User: The target is pentatricopeptide repeat-containing protein At5g48910-like, from Chenopodioideae.

Target sequence: MYCKCGELESARKVFDKRPRRNLITWSAIMGGYGMHGNVDEVFFLFDTMLIAGVWPDEVMFTTILTACSHGGRVKEGEEYFEMMVEIFHIRPTKEHCSCMVDMLGRAGKIEEARGIIESMEMEPDACLWRAFLGACKIQGKSEITVRGKLWRLTD

Starting nanobody: QVQLQESGGGLVQPGGSLRLSCAASGSTGIFLSLGWYRQTPGNQRELVATIKINGEIEYADSLKGRFTISRENAENTVYLQMNSLKPEDTAIYYCKYSELALGKLYTSYWGQGTQVTVSS

Computed backbone of the complex, before any changes:
Amino acid sequence: MYCKCGELESARKVFDKRPRRNLITWSAIMGGYGMHGNVDEVFFLFDTMLIAGVWPDEVMFTTILTACSHGGRVKEGEEYFEMMVEIFHIRPTKEHCSCMVDMLGRAGKIEEARGIIESMEMEPDACLWRAFLGACKIQGKSEITVRGKLWRLTD
Amino acid sequence: QVQLQESGGGLVQPGGSLRLSCAASGSTGIFLSLGWYRQTPGNQRELVATIKINGEIEYADSLKGRFTISRENAENTVYLQMNSLKPEDTAIYYCKYSELALGKLYTSYWGQGTQVTVSS
């Protein structure tokens, strides 16, 4: 319903008129704005959702963090990740952590990305390792230690 | 600007009780959490108890059964009832308030701290 510009505007009008809106409805409209690069509207809708007494789940945070990553909203992404864990007690999924590592890595924030990897409750997969180590290499690191393992990035 | 008013600390004998209170005023954002942390010299602040926007209450595992947190309805005021106090509960107790503020996404405020001393 919200894959085209005009469809998003129409979907928003339907959304605004609904007497009750569940988490699936909020996720759909926020996903639409995220896909169109309107990250500030995603944040506004999240605030409005909380005021309406609707609480986010892990999928909602995947939507938000993905929007932050695509929009380069690193500060906001870090804050939403912290809120997810501290306020809503949602354990980070591999997808949440991958979004954070990719976003932080592209921004050159290697130590922060390392912190995410160190905190993971599951083992990083090969894709995440390649993305992180690639970001380290682009930033000129010759070596880095993560999860008790030393990686040498030159030679 | 959010202001936190803490009260209720003091000196108490082992086995005694104290009730702390914290009132948050000046809030213009969306309430996220309100609760208590404590700190002994040379250590980081540790969670005691907190009440979240969704109504969930979290206690430090070591304090379950002795400490009870409650919130006044429609108020940004929280109380910590501390029973069966032990010397190891001696610490500075800090109120922490978190909100989603306009122009900022996530903001936390700390009180000035109130001393609780349990003398042996």

Model: Every structure and binding outcome here comes from prediction, not measurement.

User: Numbering each chain sequentially, what does Ile53Arg + Leu100Ile do to the nanobody?

Model: Predicted affinity decreases sharply, so the starting design stays. Binder Ile53 originally rests against target Trp55 and Phe88, and binder Leu100 against target Phe46 and Met83. The mutant cannot be placed reliably. Added charge or altered branching may disturb these hydrophobic contacts, but neither mutation can be singled out.

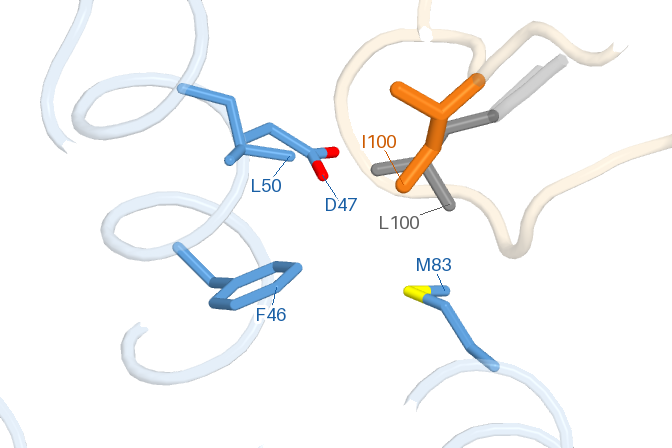
Leu100Ile is shown with target Phe46, Asp47, Leu50 and Met83, with the old side chain gray, the new one orange and target residues blue. Throughout, dashed lines are the polar contacts of just the one model drawn; the text goes by what most predictions agree on, which may be fewer bonds.

User: What about Glu56Asn?

Model: It is predicted to be helpful, and this candidate becomes the best design so far. Glu56 only grazes target His89, and asparagine makes no lasting contact. Binder Lys52 now leans on His89 instead of hydrogen bonding to it. Removing a negative charge near an acidic surface may help, though the contacts do not settle the reason.

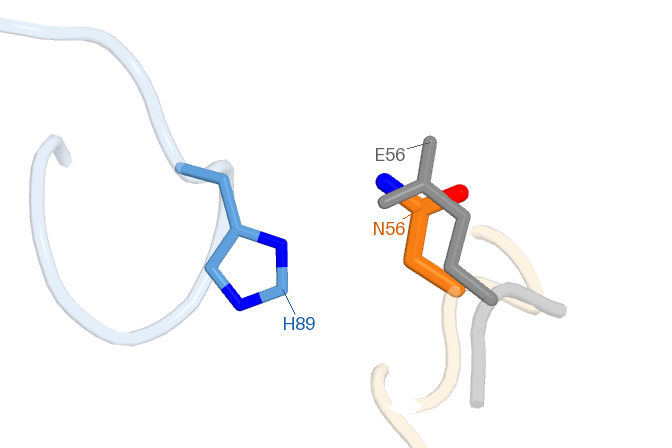
Glu56Asn is shown with target His89.

User: How does Leu105Gly fare on that background?

Model: Predicted affinity increases, and the mutation is kept. In CDR3, Leu105 lies against target Lys75, Glu76 and Glu79, whereas glycine just brushes Glu79. Binder Leu32 also gains contact with target Met83. A greasy side chain may be a poor match for that charged patch.

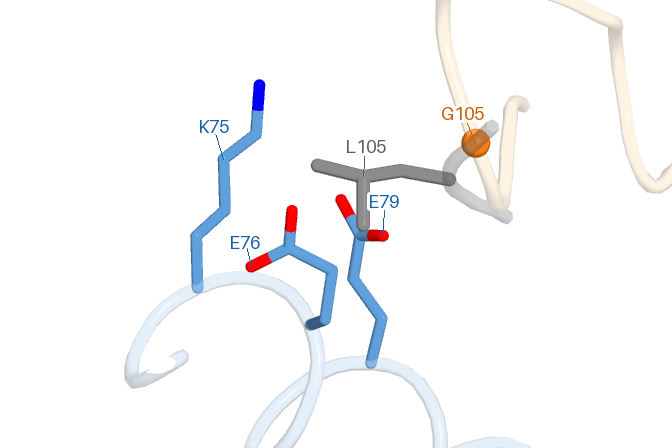
Leu105Gly is shown with target Lys75, Glu76 and Glu79.

User: What happens with Tyr106Arg?

Model: This is predicted to be very damaging and is dropped. Tyr106 sits against Glu79, Glu82 and Ile87 on a target helix, while the arginine candidate has no dependable binding orientation. Positive charge apparently cannot replace the ring, even beside glutamates.

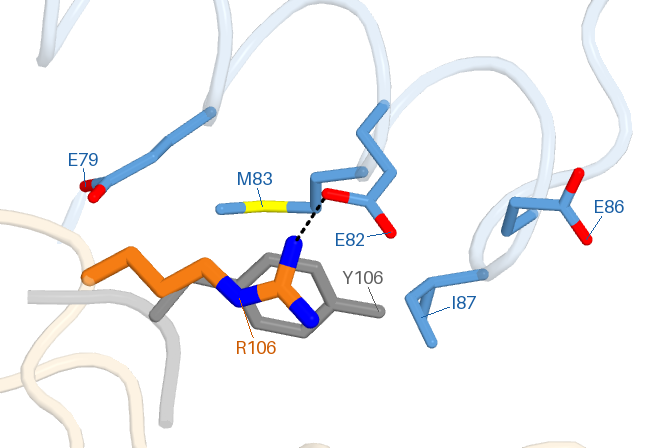
Tyr106Arg is shown with target Glu79, Glu82, Met83, Glu86 and Ile87.

User: And Tyr106His?

Model: Predicted affinity decreases greatly, so tyrosine stays. Of its target partners, histidine retains only Glu82, although binder Leu100 picks up target Asp47. The smaller, more polar ring probably covers too little of the helix.

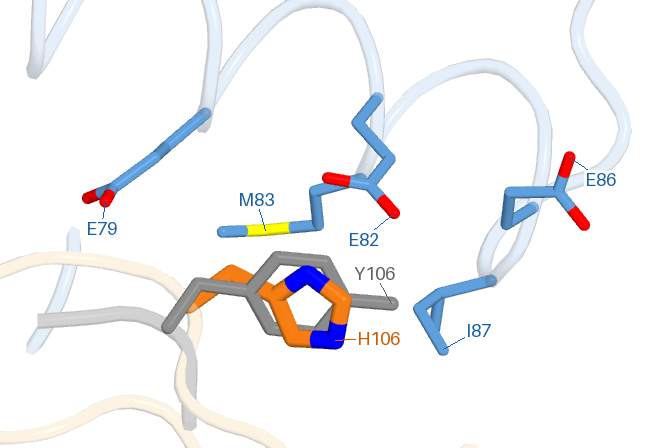
Tyr106His is shown with target Glu79, Glu82 and Ile87.

User: What comes of Leu32Thr + Leu100Pro?

Model: The pair is predicted to be very harmful and is discarded. In the best design so far, Leu32 touches target Met83 and Ile87, and Leu100 touches target Phe46 and Met83. No trustworthy complex emerges after the change. Threonine offers less hydrophobic surface and proline may distort CDR3, so either or both could be responsible.

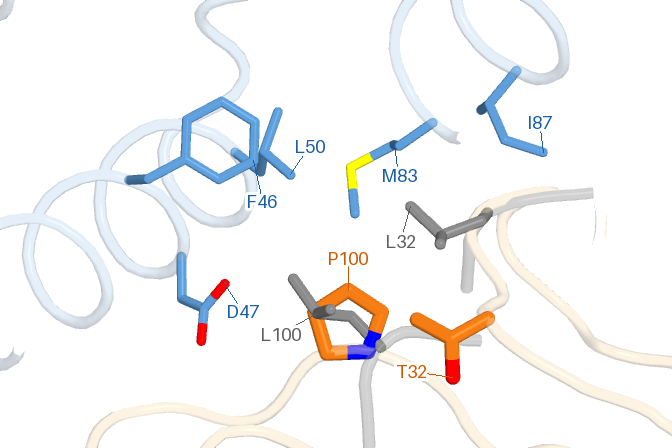
Leu32Thr + Leu100Pro is shown with target Phe46, Met83 and Ile87.

User: How about Lys52Tyr + Gly103Ser?

Model: Together they are predicted to be advantageous, and both carry forward. Tyrosine gives up the lysine's hydrogen bond to the backbone of target Glu86 but stays against target Ile87 and His89. Binder Tyr106 also gains target Met83. Binder position 103 has no stable contact before or after, which makes the new ring a plausible explanation, but this candidate does not separate the mutations.

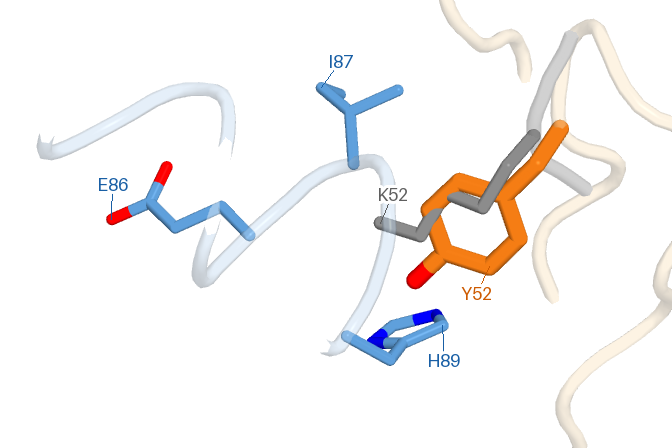
Lys52Tyr is shown with target Glu86, Ile87 and His89.

User: What does Ile30Asp do?

Model: It causes a large decrease in predicted affinity and is not kept. In CDR1, Ile30 nestles against target Asp47, Leu50 and Ile51, while aspartate scarcely reaches Ile51. The nanobody shifts: its Leu32, Tyr52 and Ile53 lose target Met83, His89 and Phe88, respectively. Binder Tyr37 and Leu47 now meet His89, and Tyr52 meets target Trp55. A carboxylate likely fits badly beside hydrophobic residues and another acid.

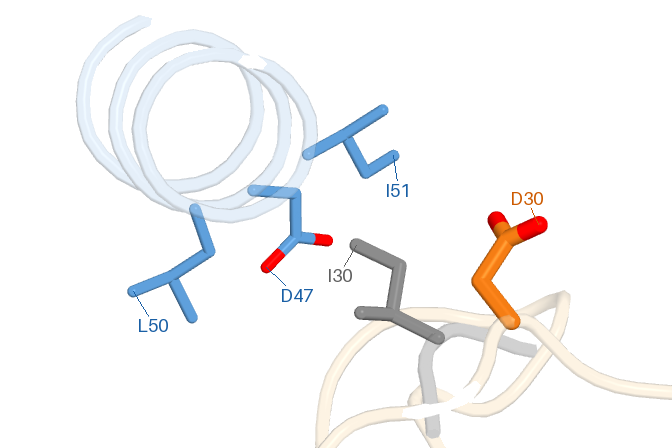
Ile30Asp is shown with target Asp47, Leu50 and Ile51.

User: And Leu32Ile + Tyr52Lys?

Model: This candidate is predicted to be severely damaging, so neither mutation stays. Beforehand, Leu32 contacts target Met83 and Ile87, and Tyr52 contacts target Ile87 and His89. Afterward, the nanobody's placement is uncertain. Earlier designs accommodate Lys52, which casts suspicion on isoleucine's branching, although that mutation is not tested alone.

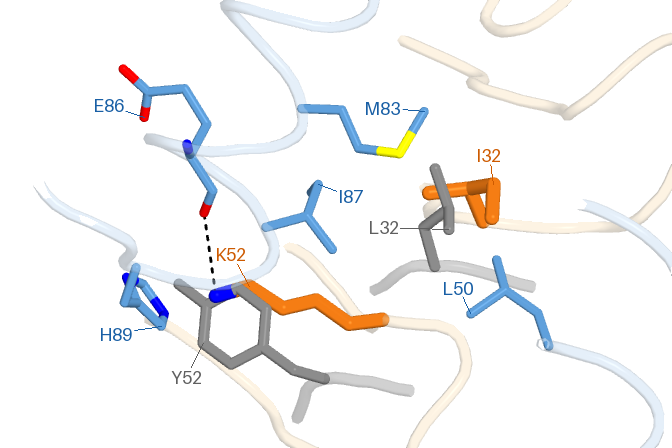
Leu32Ile + Tyr52Lys is shown with target Met83, Glu86, Ile87 and His89.

User: What is the effect of Tyr52His?

Model: Predicted affinity decreases, and the best design so far stands. Histidine remains against target His89 but loses target Ile87, suggesting that the larger tyrosine ring spans them better.

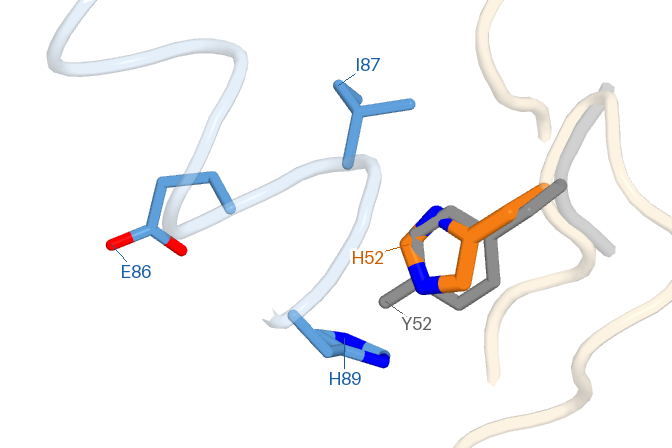
Tyr52His is shown with target Glu86, Ile87 and His89.

User: What about Tyr52Glu?

Model: It is predicted to be harmful and is set aside. Glutamate touches and hydrogen bonds to target His89, which binder Glu58 now contacts too, but target Ile87 is lost. The new bond may not repay that loss or the cost of a negative charge near target Glu86.

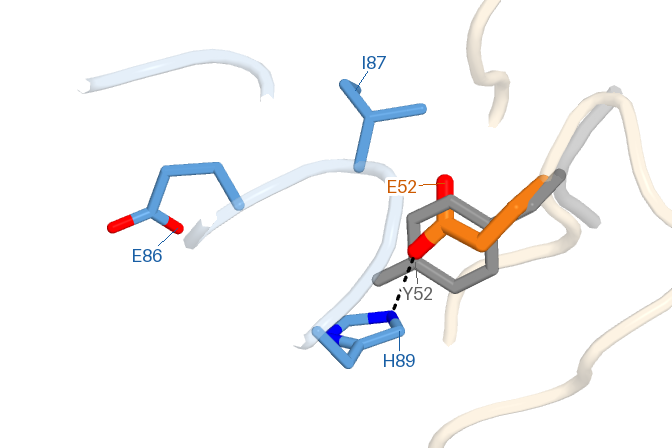
Tyr52Glu is shown with target Glu86, Ile87 and His89.

User: And Tyr52Thr?

Model: With threonine, predicted affinity decreases, so Tyr52 remains. The short side chain keeps target Ile87 and loses target His89, the reverse of histidine and glutamate. Reaching both seems to matter.

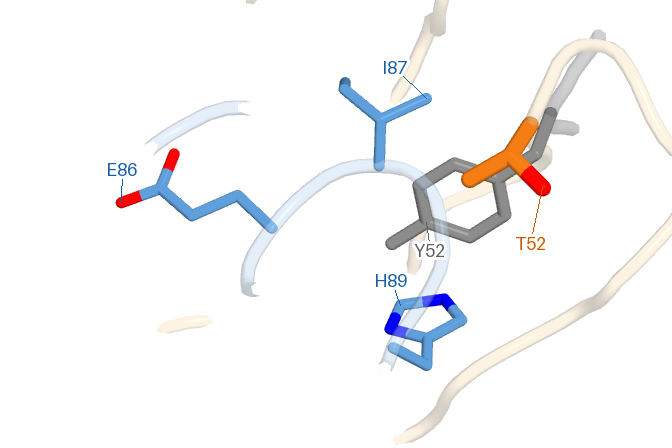
Tyr52Thr is shown with target Glu86, Ile87 and His89.

User: How does Tyr106Ile turn out?

Model: The mutation is predicted to be highly damaging and is dropped. In the best design so far, Tyr106 lies along target Glu79, Glu82, Met83 and Ile87 and hydrogen bonds to target Glu86. Isoleucine yields no convincing bound arrangement. Hydrophobicity alone appears insufficient without tyrosine's broad ring and hydroxyl.

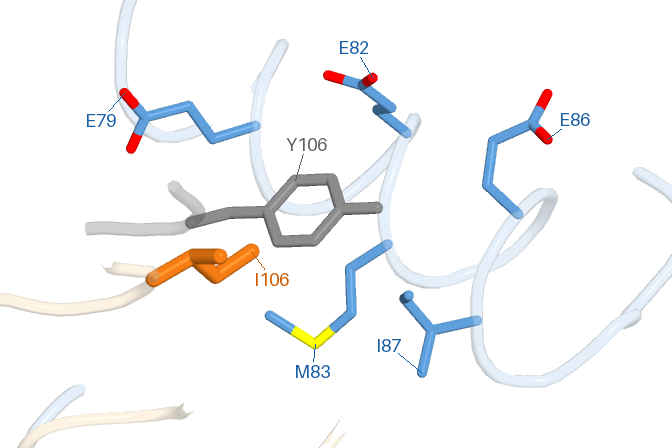
Tyr106Ile is shown with target Glu79, Glu82, Met83, Glu86 and Ile87.

User: What follows from Asn54His?

Model: Predicted affinity decreases steeply, so asparagine is retained. Both side chains touch target Trp55, but binder Ile30 loses target Leu50. The bulkier ring might nudge the nanobody, though so small a contact change does not explain the size of the effect.

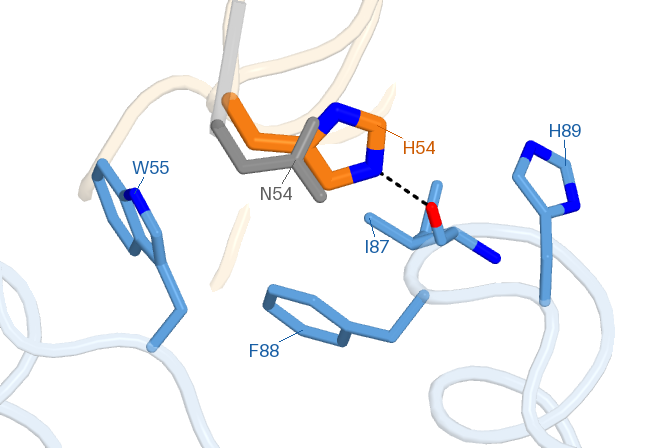
Asn54His is shown with target Trp55, Ile87, Phe88 and His89.

User: What about Ile53Tyr?

Model: It is predicted to be very harmful and is not adopted. Tyrosine keeps the isoleucine's contacts with target Trp55 and Phe88 and adds target Ile87. Binder Leu100 and Leu102 gain target Asp47, while binder Asn54 loses Trp55. The ring may crowd CDR2, and extra contacts need not mean a better fit.

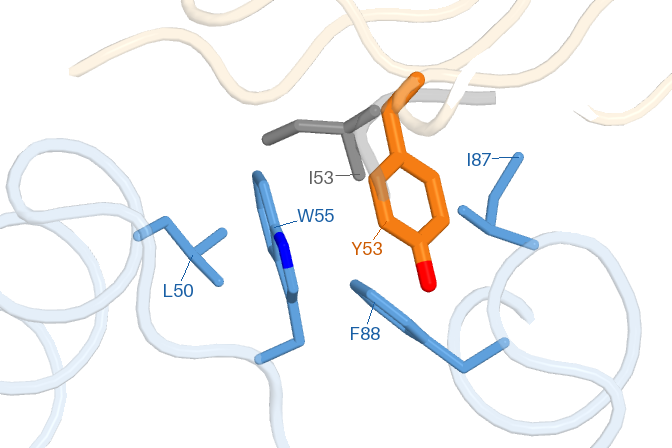
Ile53Tyr is shown with target Leu50, Trp55, Ile87 and Phe88.

User: Which design is best overall?

Model: It is the one carrying Lys52Tyr + Glu56Asn + Gly103Ser + Leu105Gly. Its predicted affinity is far above that of the starting nanobody, and its interface is modelled with confidence.

Final sequence: QVQLQESGGGLVQPGGSLRLSCAASGSTGIFLSLGWYRQTPGNQRELVATIYINGNIEYADSLKGRFTISRENAENTVYLQMNSLKPEDTAIYYCKYSELALSKGYTSYWGQGTQVTVSS

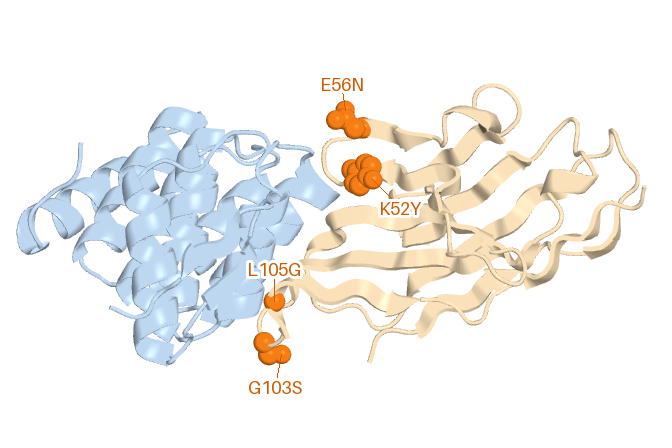
The whole final complex is shown with the target pale blue, the binder pale orange and side chains that differ from the start as orange spheres.

User: What does this target want from a binder?

Model: The predictions favor aliphatic side chains on the target's hydrophobic surface: binder Ile30 on target Leu50 and Ile51, Leu32 on target Met83 and Ile87, Ile53 on target Trp55 and Phe88, and Leu100 on target Phe46 and Met83. The evidence for binder Leu32 and Leu100 comes only from paired mutations.

They also favor tyrosines where hydrophobic and polar residues meet, with binder Tyr52 spanning target Ile87 and His89, and binder Tyr106 covering the helix and hydrogen bonding to target Glu86. Elsewhere on the binder, they prefer a compact Asn54 beside target Trp55, neutral asparagine over glutamate at 56, and glycine over leucine at 105.

The predictions argue against an acid at binder position 30, extra bulk at 53 or 54, side chains at 52 that reach only one partner, and trading Tyr106 for arginine, histidine or isoleucine.